Designing a minibinder for endoribonuclease YbeY

A surface that mixes exposed hydrocarbon with charged groups poses a double problem: a binder has to cover the nonpolar patches without stranding a charge away from both water and a partner. This site on endoribonuclease YbeY, from the Parcubacteria group, was such a surface, with aliphatic and aromatic side chains lying among acids and bases. All structures and binding outcomes here came from computation, and none from measurement.

Target sequence: MVLAYNLTRQKVDVAKWQKLSQLFLDEQGTKGEVNLILVGDQRIRNLNKKYRRQDKVTDVLSFADGEDNQLGEVIIDYSQIIRQAQRFGHSVWQELIFITIHGLLHLMGYEDDSREGRATMIKLGEQFLDSYNIC

Starting binder, 77 residues: MARIIAFRFREDDGEDGPAAIPLQVIADLAADADRDQLRQLVALLENYKKRYRNSPKYRGVYIYTRELLKQIRARLR

Predicted structure:
């Protein structure tokens, strides 16, 4: 079950974001509860510093919950998503969904610290965007 | 590209703190939240409270959730 929250001042279609994220988890056969949370640069930087000891902005942080049927939280910097979308020539919406899926895959136990693991995670995200014509 | 912290909440997580690391992240977000953001975090924490209400293994998480809700609600008065 996906629950989505927008802690930014920017307008985001949270209901559609929640629905697409839930659809991805359903297709993966994944059970459990997840909180998706949008934040800005300062908050993500503070979390990254506290929990990863890296005092810099990042696009997404995932905090896994170890209890059965509990996935955890995915924290996304919406300002960074906007910048990445412009840099890569994607819509903001495409970038948001892609990065959300990346964070969800981490909660599901995927790792991107190897070439193969990263390629798998990218492929799964790209396949979902294509299957649902996310623009 | 993505910077991701993958850690799991476990019953004996030891050094990284209690079984409530995801809950600690919510507390950190609440620290400088405005009123609308605090209302959203209350809704999130009510779900935490329901999730752990009858969880003897995670009684500390339940107690911490209730305390955090009390603190946030006082700020919303």
């Amino acid at each position: 079950m996906v629950l989505a929250y927008n802690l930014t001042r920017q307008k985001v279609d949270v209901a559609k974001w929640q629905k697409l994220s839930q659809l991805f988890l359903d297709e993966q056969g994944t059970k459990g509860e997840v909180n998706l949370i949008l934040v800005g640069d300062q908050r993500i930087r503070n979390l990254n510093k506290k929990y990863r000891r890296q005092d810099k902005v990042t696009d997404v942080l995932s905090f896994a919950d170890g209890e059965d049927n509990q996935l955890g939280e995915v924290i996304i910097d919406y300002s960074q998503i906007i910048r990445q979308a412009q840099r890569f020539g994607h819509s903001v919406w495409q970038e948001l969904i892609f990065i959300t899926i990346h964070g969800l895959l981490h909660l599901m136990g995927y790792e991107d610290d190897s070439r193969e693991g990263r390629a798998t995670m990218i492929k799964l995200g790209e396949q979902f965007l294509d299957s649902y014509n996310i623009c | 590209m993505a910077r991701i912290i993958a850690f799991r909440f476990r019953e004996d997580d030891g050094e990284d703190g209690p079984a409530a690391i995801p809950l600690q992240v919510i507390a950190d977000l609440a620290a400088d939240a405005d009123r609308d953001q605090l209302r959203q975090l209350v809704a999130l924490l009510e779900n935490y409270k329901k999730r752990y209400r009858n969880s003897p293994k995670y009684r500390g998480v339940y107690i911490y959730t209730r305390e955090l809700l009390k603190q946030i609600r006082a700020r919303l008065r």

In the starting model, the binder's N-terminal loop ran past target R52, F63 and H106. Helix 1 covered target L47, Y51 and F63, while helix 2 lay against the strands bearing target Y5, N35 and I37. Each trial altered the incumbent, the best design up to that point.

Trial 1. With R3→N in the N-terminal loop and V25→I in helix 1, the binder was predicted to bind worse. Binder R3 had rested against target R52 despite their like charges; asparagine removed that pairing but only grazed the surface. I25 kept valine's contacts with target L47, Y51 and F63 but lost I75. The extra carbon may have fitted poorly, though the two changes could not be separated.

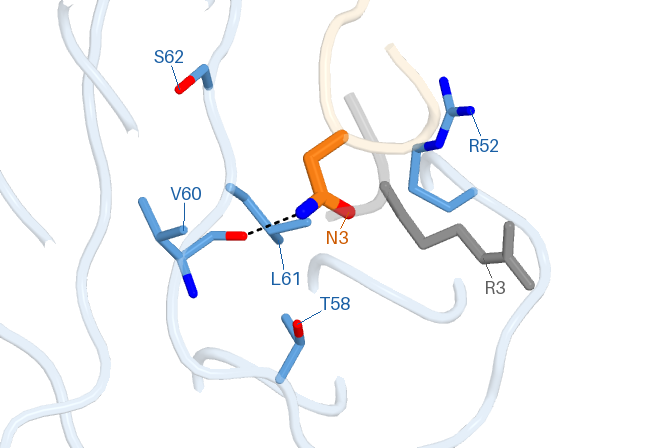
R3→N near target R52, T58 and V60, with the old side chain gray, the new one orange and target residues blue. Here and below, any dashes link polar atoms that lie close in one sampled model; the text goes by what most predictions agree on, which may be fewer bonds.

Trial 2. V25→F in helix 1, with L44→S and R51→L in helix 2, was expected to reduce affinity greatly. No reliable bound arrangement emerged, so explanations rested on the old contacts. Phenylalanine may have crowded valine's niche, serine offered little to cover target Y5 and I37, and leucine could not reproduce arginine's salt bridge to target E33. The incumbent stayed.

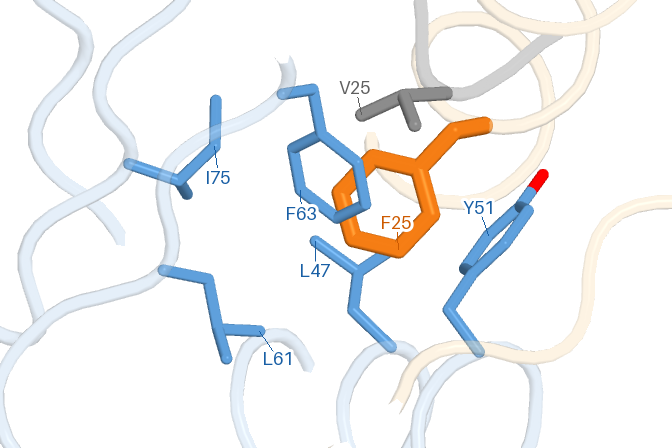
V25→F among target L47, Y51, F63 and I75, overlaid on the earlier pose.

Trial 3. The helix 1 pair D28→N and L29→Y underperformed badly in silico. Binder D28 had formed a salt bridge with target K50 and a hydrogen bond with Y51; neutral asparagine kept neither. Y29 hydrogen-bonded to the backbone of target L7 but gave up leucine's contact with I37, and the binder shifted. Lost charge pairing and added bulk were both plausible causes.

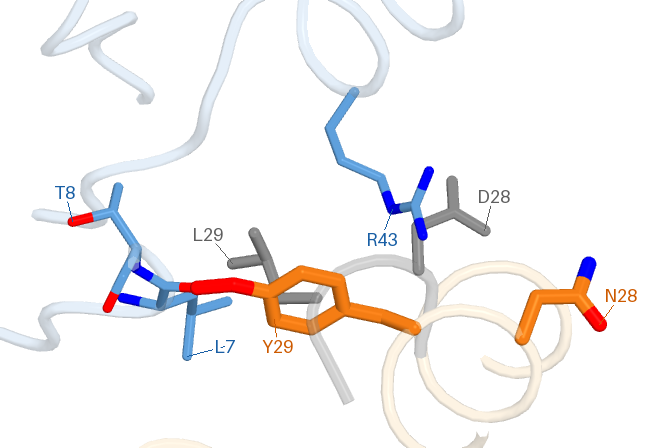
L29→Y and D28→N beside target L7, T8 and R43.

Trial 4. F9→Y and R10→W, both in the N-terminal loop, left predicted affinity about the same. Binder F9 had leaned on target D65, whereas neither new ring found a lasting partner. The binder moved and shed contacts at I4 and I5, suggesting that these loop interactions mattered little. Neither change was kept.

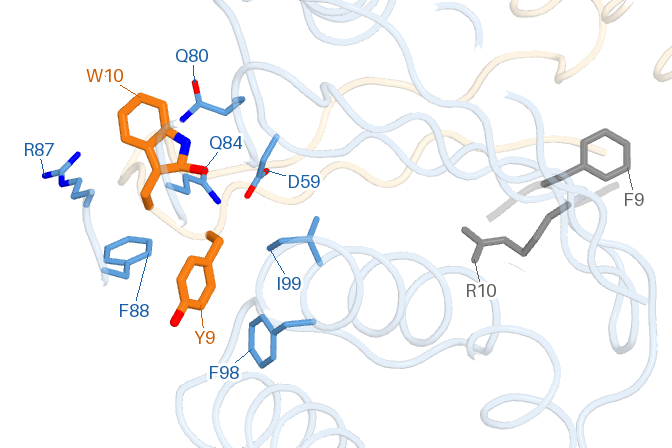
F9→Y and R10→W, shown with target D59, F88 and F98.

Trial 5. I4→A in the N-terminal loop and D32→A in helix 1 performed on a par with the incumbent in silico. A4 still touched target H106 but no longer S62. A32 lost the salt bridge to target R43 while preserving the backbone hydrogen bond, so a negative charge seemed dispensable there. The incumbent stood.

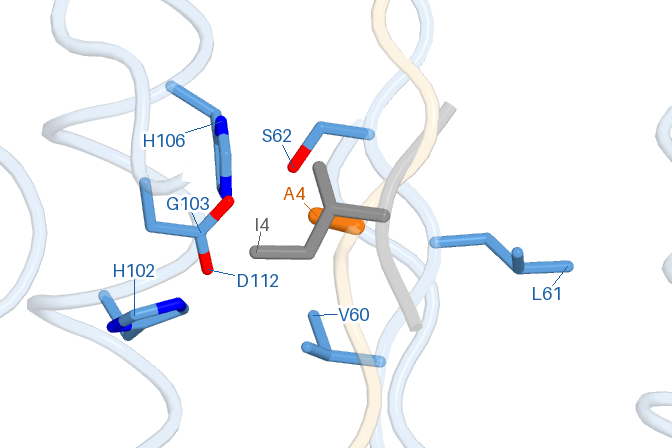
I4→A near target S62 and H106.

Trial 6. A variant carrying R3→N and F9→Y in the N-terminal loop and L44→G in helix 2 was predicted to bind far more weakly. It could not be placed on the target with confidence. Glycine was a natural suspect, since it removed the side chain covering target Y5, N35 and I37 and tends to destabilize helices. However, R3→N had also featured in an earlier loss.

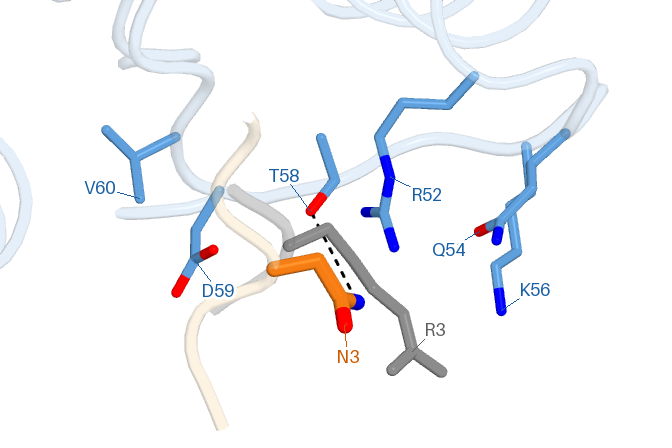
R3→N with target R52, K56, T58 and D59.

Trial 7. F9→R in the N-terminal loop, Q24→V in helix 1 and D34→W between helices 1 and 2 were together expected to reduce affinity sharply. Binder R9 gained salt bridges to target D65 and E73, and V24 settled against target L47, K50 and Y51, where glutamine had made little contact. Tryptophan, however, surrendered D34's salt bridge to target R9, and the pose moved. The new contacts apparently failed to repay what was disturbed.

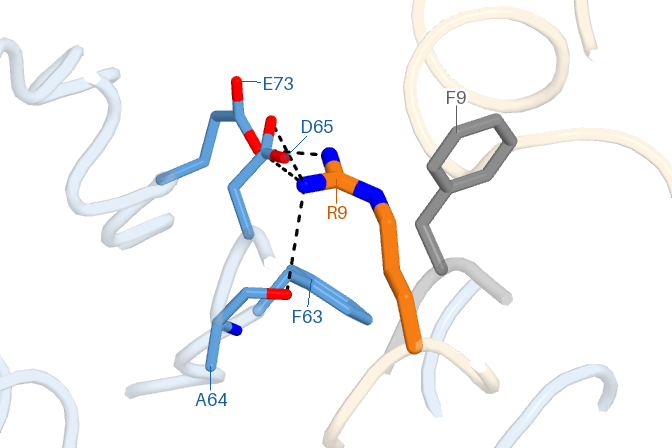
F9→R beside target A64, D65 and E73.

Trial 8. Combining I5→E in the N-terminal loop, D32→E in helix 1 and Q37→K in helix 2 gave a design predicted to bind much worse. As the binder shifted, E5 traded isoleucine's packing on target Y51, R52 and F63 for polar contacts, including a salt bridge to K56. E32 and K37 both lost side-chain bonds to target R43, and K37 also lost the hydrogen bond to target L7's backbone. Replacing a neutral amide with a cation near that arginine may have been costly.

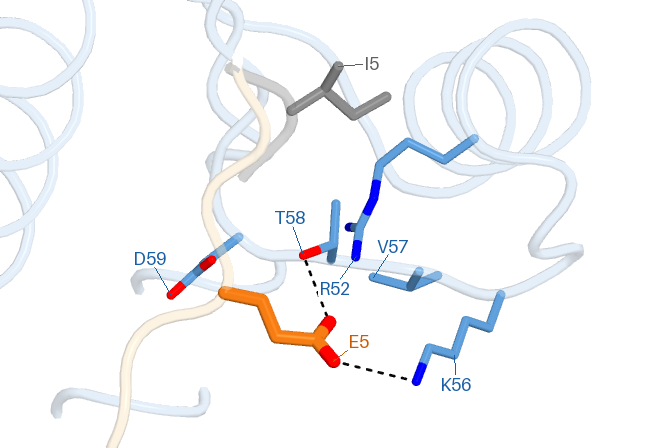
I5→E near target K56, T58 and D59.

Trial 9. F9→Q in the N-terminal loop plus D32→T in helix 1 outperformed the incumbent in silico. Threonine retained the backbone hydrogen bond to target R43 and replaced the salt bridge with a side-chain hydrogen bond. Q9 had no persistent partner, but perhaps suited an exposed position better than phenylalanine had. Binder F7 also gained contact with target Y51. Neither change could claim sole credit, and both were carried forward.

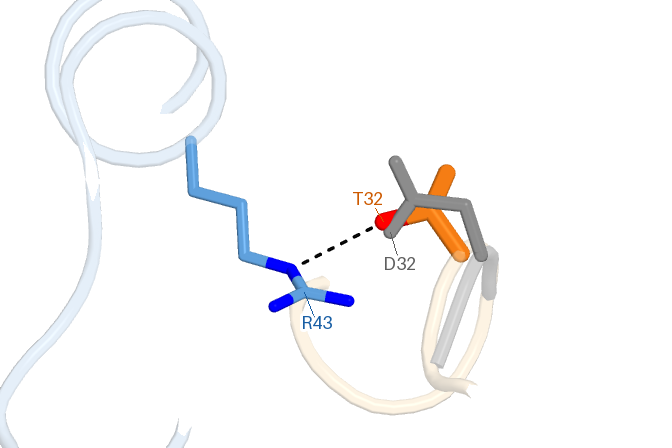
D32→T beside target R43.

Trial 10. I5→E and F7→P in the N-terminal loop made little difference to predicted binding. E5 lost packing on target R52 and L61 and a backbone hydrogen bond with S62, while P7 lay against target S62 instead of Y51. The binder shifted and was not adopted. Tolerance of glutamate here suggested that it did not, by itself, explain trial 8.

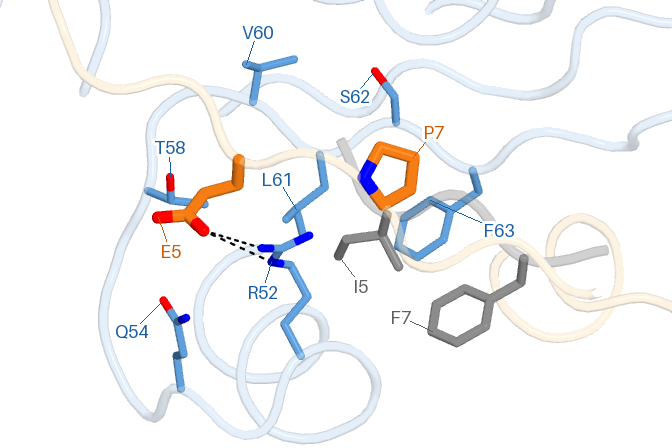
I5→E and F7→P near target R52, S62 and F63.

Trial 11. With R3→A in the N-terminal loop and L41→V in helix 2, the design was predicted to bind more weakly. A3 left target R52 for F88, and V41 still touched target L7. In the altered pose, helix 1 lost contacts with target F63 and E73. Again, removing an apparent charge repulsion brought no net benefit, although the smaller residue at 41 might have been responsible.

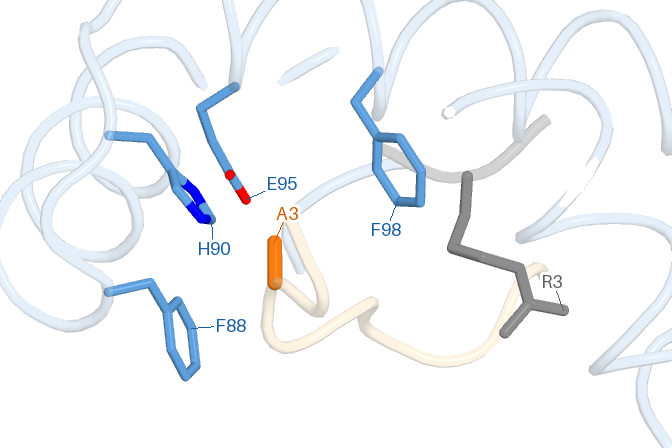
R3→A near target F88, H90 and F98.

Trial 12. I5→V in the N-terminal loop, P22→I in helix 1 and Y48→K in helix 2 were expected to enhance affinity. Lysine turned tyrosine's hydrogen bond with target E73 into a salt bridge. I22 kept proline's contacts with target F63, D65 and E73, though not A64, while V5 only skimmed the surface. Binder Y58 gained hydrogen bonds to target D65 and the E67 backbone. A better match to this acidic region was a plausible explanation, though no change was isolated. This became the incumbent.

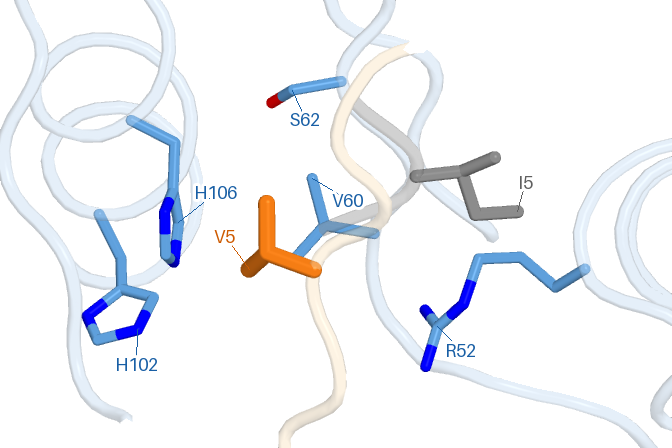
I5→V near target R52, V60, S62 and H106.

Trial 13. Predicted affinity held roughly level with I21→Q in helix 1 and L44→I in helix 2. Q21 kept contact with target Y51 and added F63. I44 still covered target Y5 and I37, though not N35. Binder R51 switched its salt bridge from target E33 to D65, perhaps an even exchange. The incumbent remained.

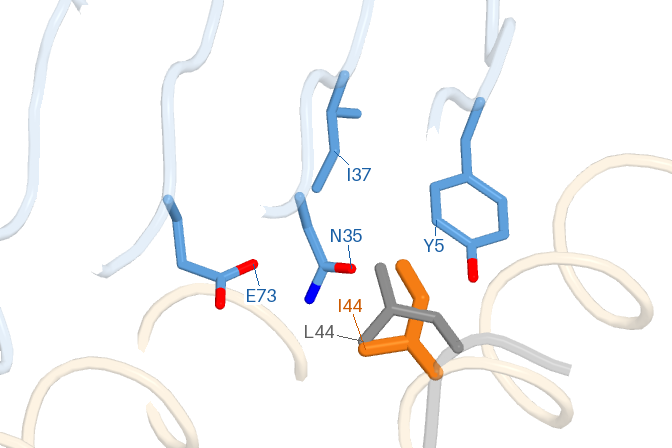
L44→I against target Y5, N35 and I37.

Trial 14. L44→I in helix 2, paired with Y64→N in helix 3, was predicted to bind about as well as the incumbent. Binder position 64 stayed off the interface. Although the pose shifted, I44 again covered target Y5 and I37, supporting the inference that either large aliphatic residue could serve. Nothing was carried forward.

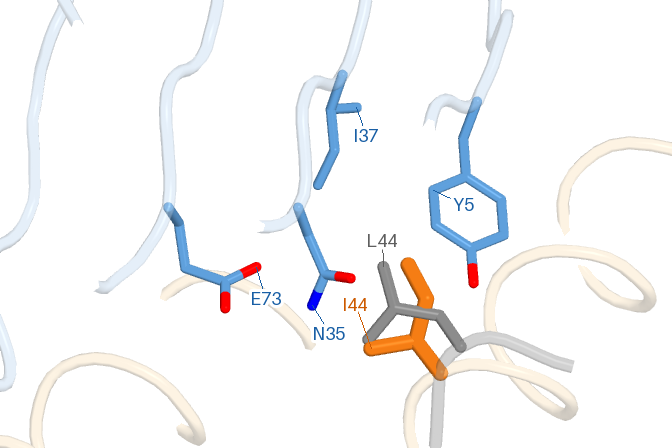
L44→I with target Y5, N35, I37 and E73.

Trial 15. N47→R in helix 2 and K70→R in helix 3 produced no clear change in expected affinity. R47 still rested on target L3 and converted asparagine's hydrogen bond with target E33 into a salt bridge; R70 had no regular partner. Binder R51 stopped packing on that same glutamate, so competition may have offset any gain. The incumbent was retained.

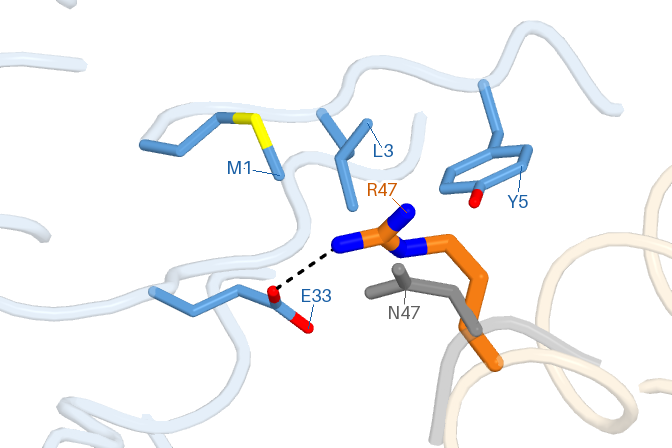
N47→R beside target L3 and E33.

Trial 16. I4→V in the N-terminal loop, I22→V in helix 1 and A33→I just after that helix underperformed by a wide margin in silico. V4 gained packing on target V60 and H102, and V22 kept isoleucine's partners. I33 pressed against target L7 and R43, where alanine had scarcely reached, while binder L29 lost target L7 and binder Q37 lost its hydrogen bond to R43. Crowding was a reasonable but untested explanation.

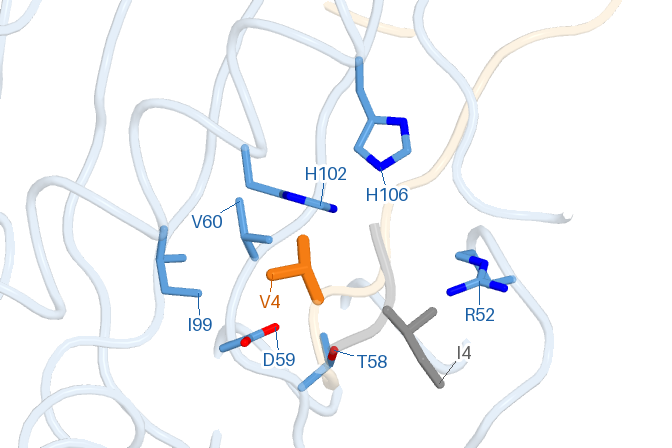
I4→V near target V60, H102 and H106.

The best design was that of trial 12, carrying I5→V, F9→Q, P22→I, D32→T and Y48→K. It was predicted to bind far more tightly than the start, with a confidently modelled interface.

Final sequence: MARIVAFRQREDDGEDGPAAIILQVIADLAATADRDQLRQLVALLENKKKRYRNSPKYRGVYIYTRELLKQIRARLR

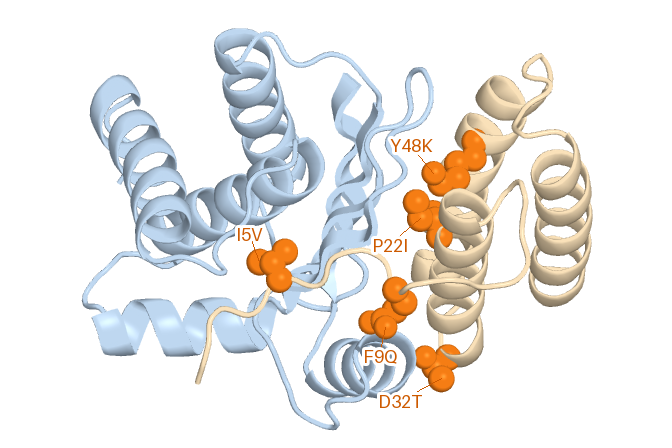
The final complex, with the target pale blue, the binder pale orange and side chains differing from the start as orange spheres.

The predictions favored an interface carried by helices 1 and 2, with aliphatic side chains of suitable size: binder I22 and V25 over target F63 and its surroundings, L29 against target L7 and I37, and leucine or isoleucine at 44 over target Y5 and I37. Around these, they favored complementary polar groups: binder D28 and D34 for target K50 and R9, neutral T32 and Q37 for target R43, and K48, R51 and K57 for target E73, E33 and the E67/D68 loop.

Because changes came in groups, the warnings were inferences. The predictions argued against extra bulk at binder positions 25, 29 and 33, small residues at 44, lysine at 37, and removal of the acids at 28 and 34. The N-terminal loop tolerated considerable variation, although every variant that replaced binder R3 was predicted to bind worse.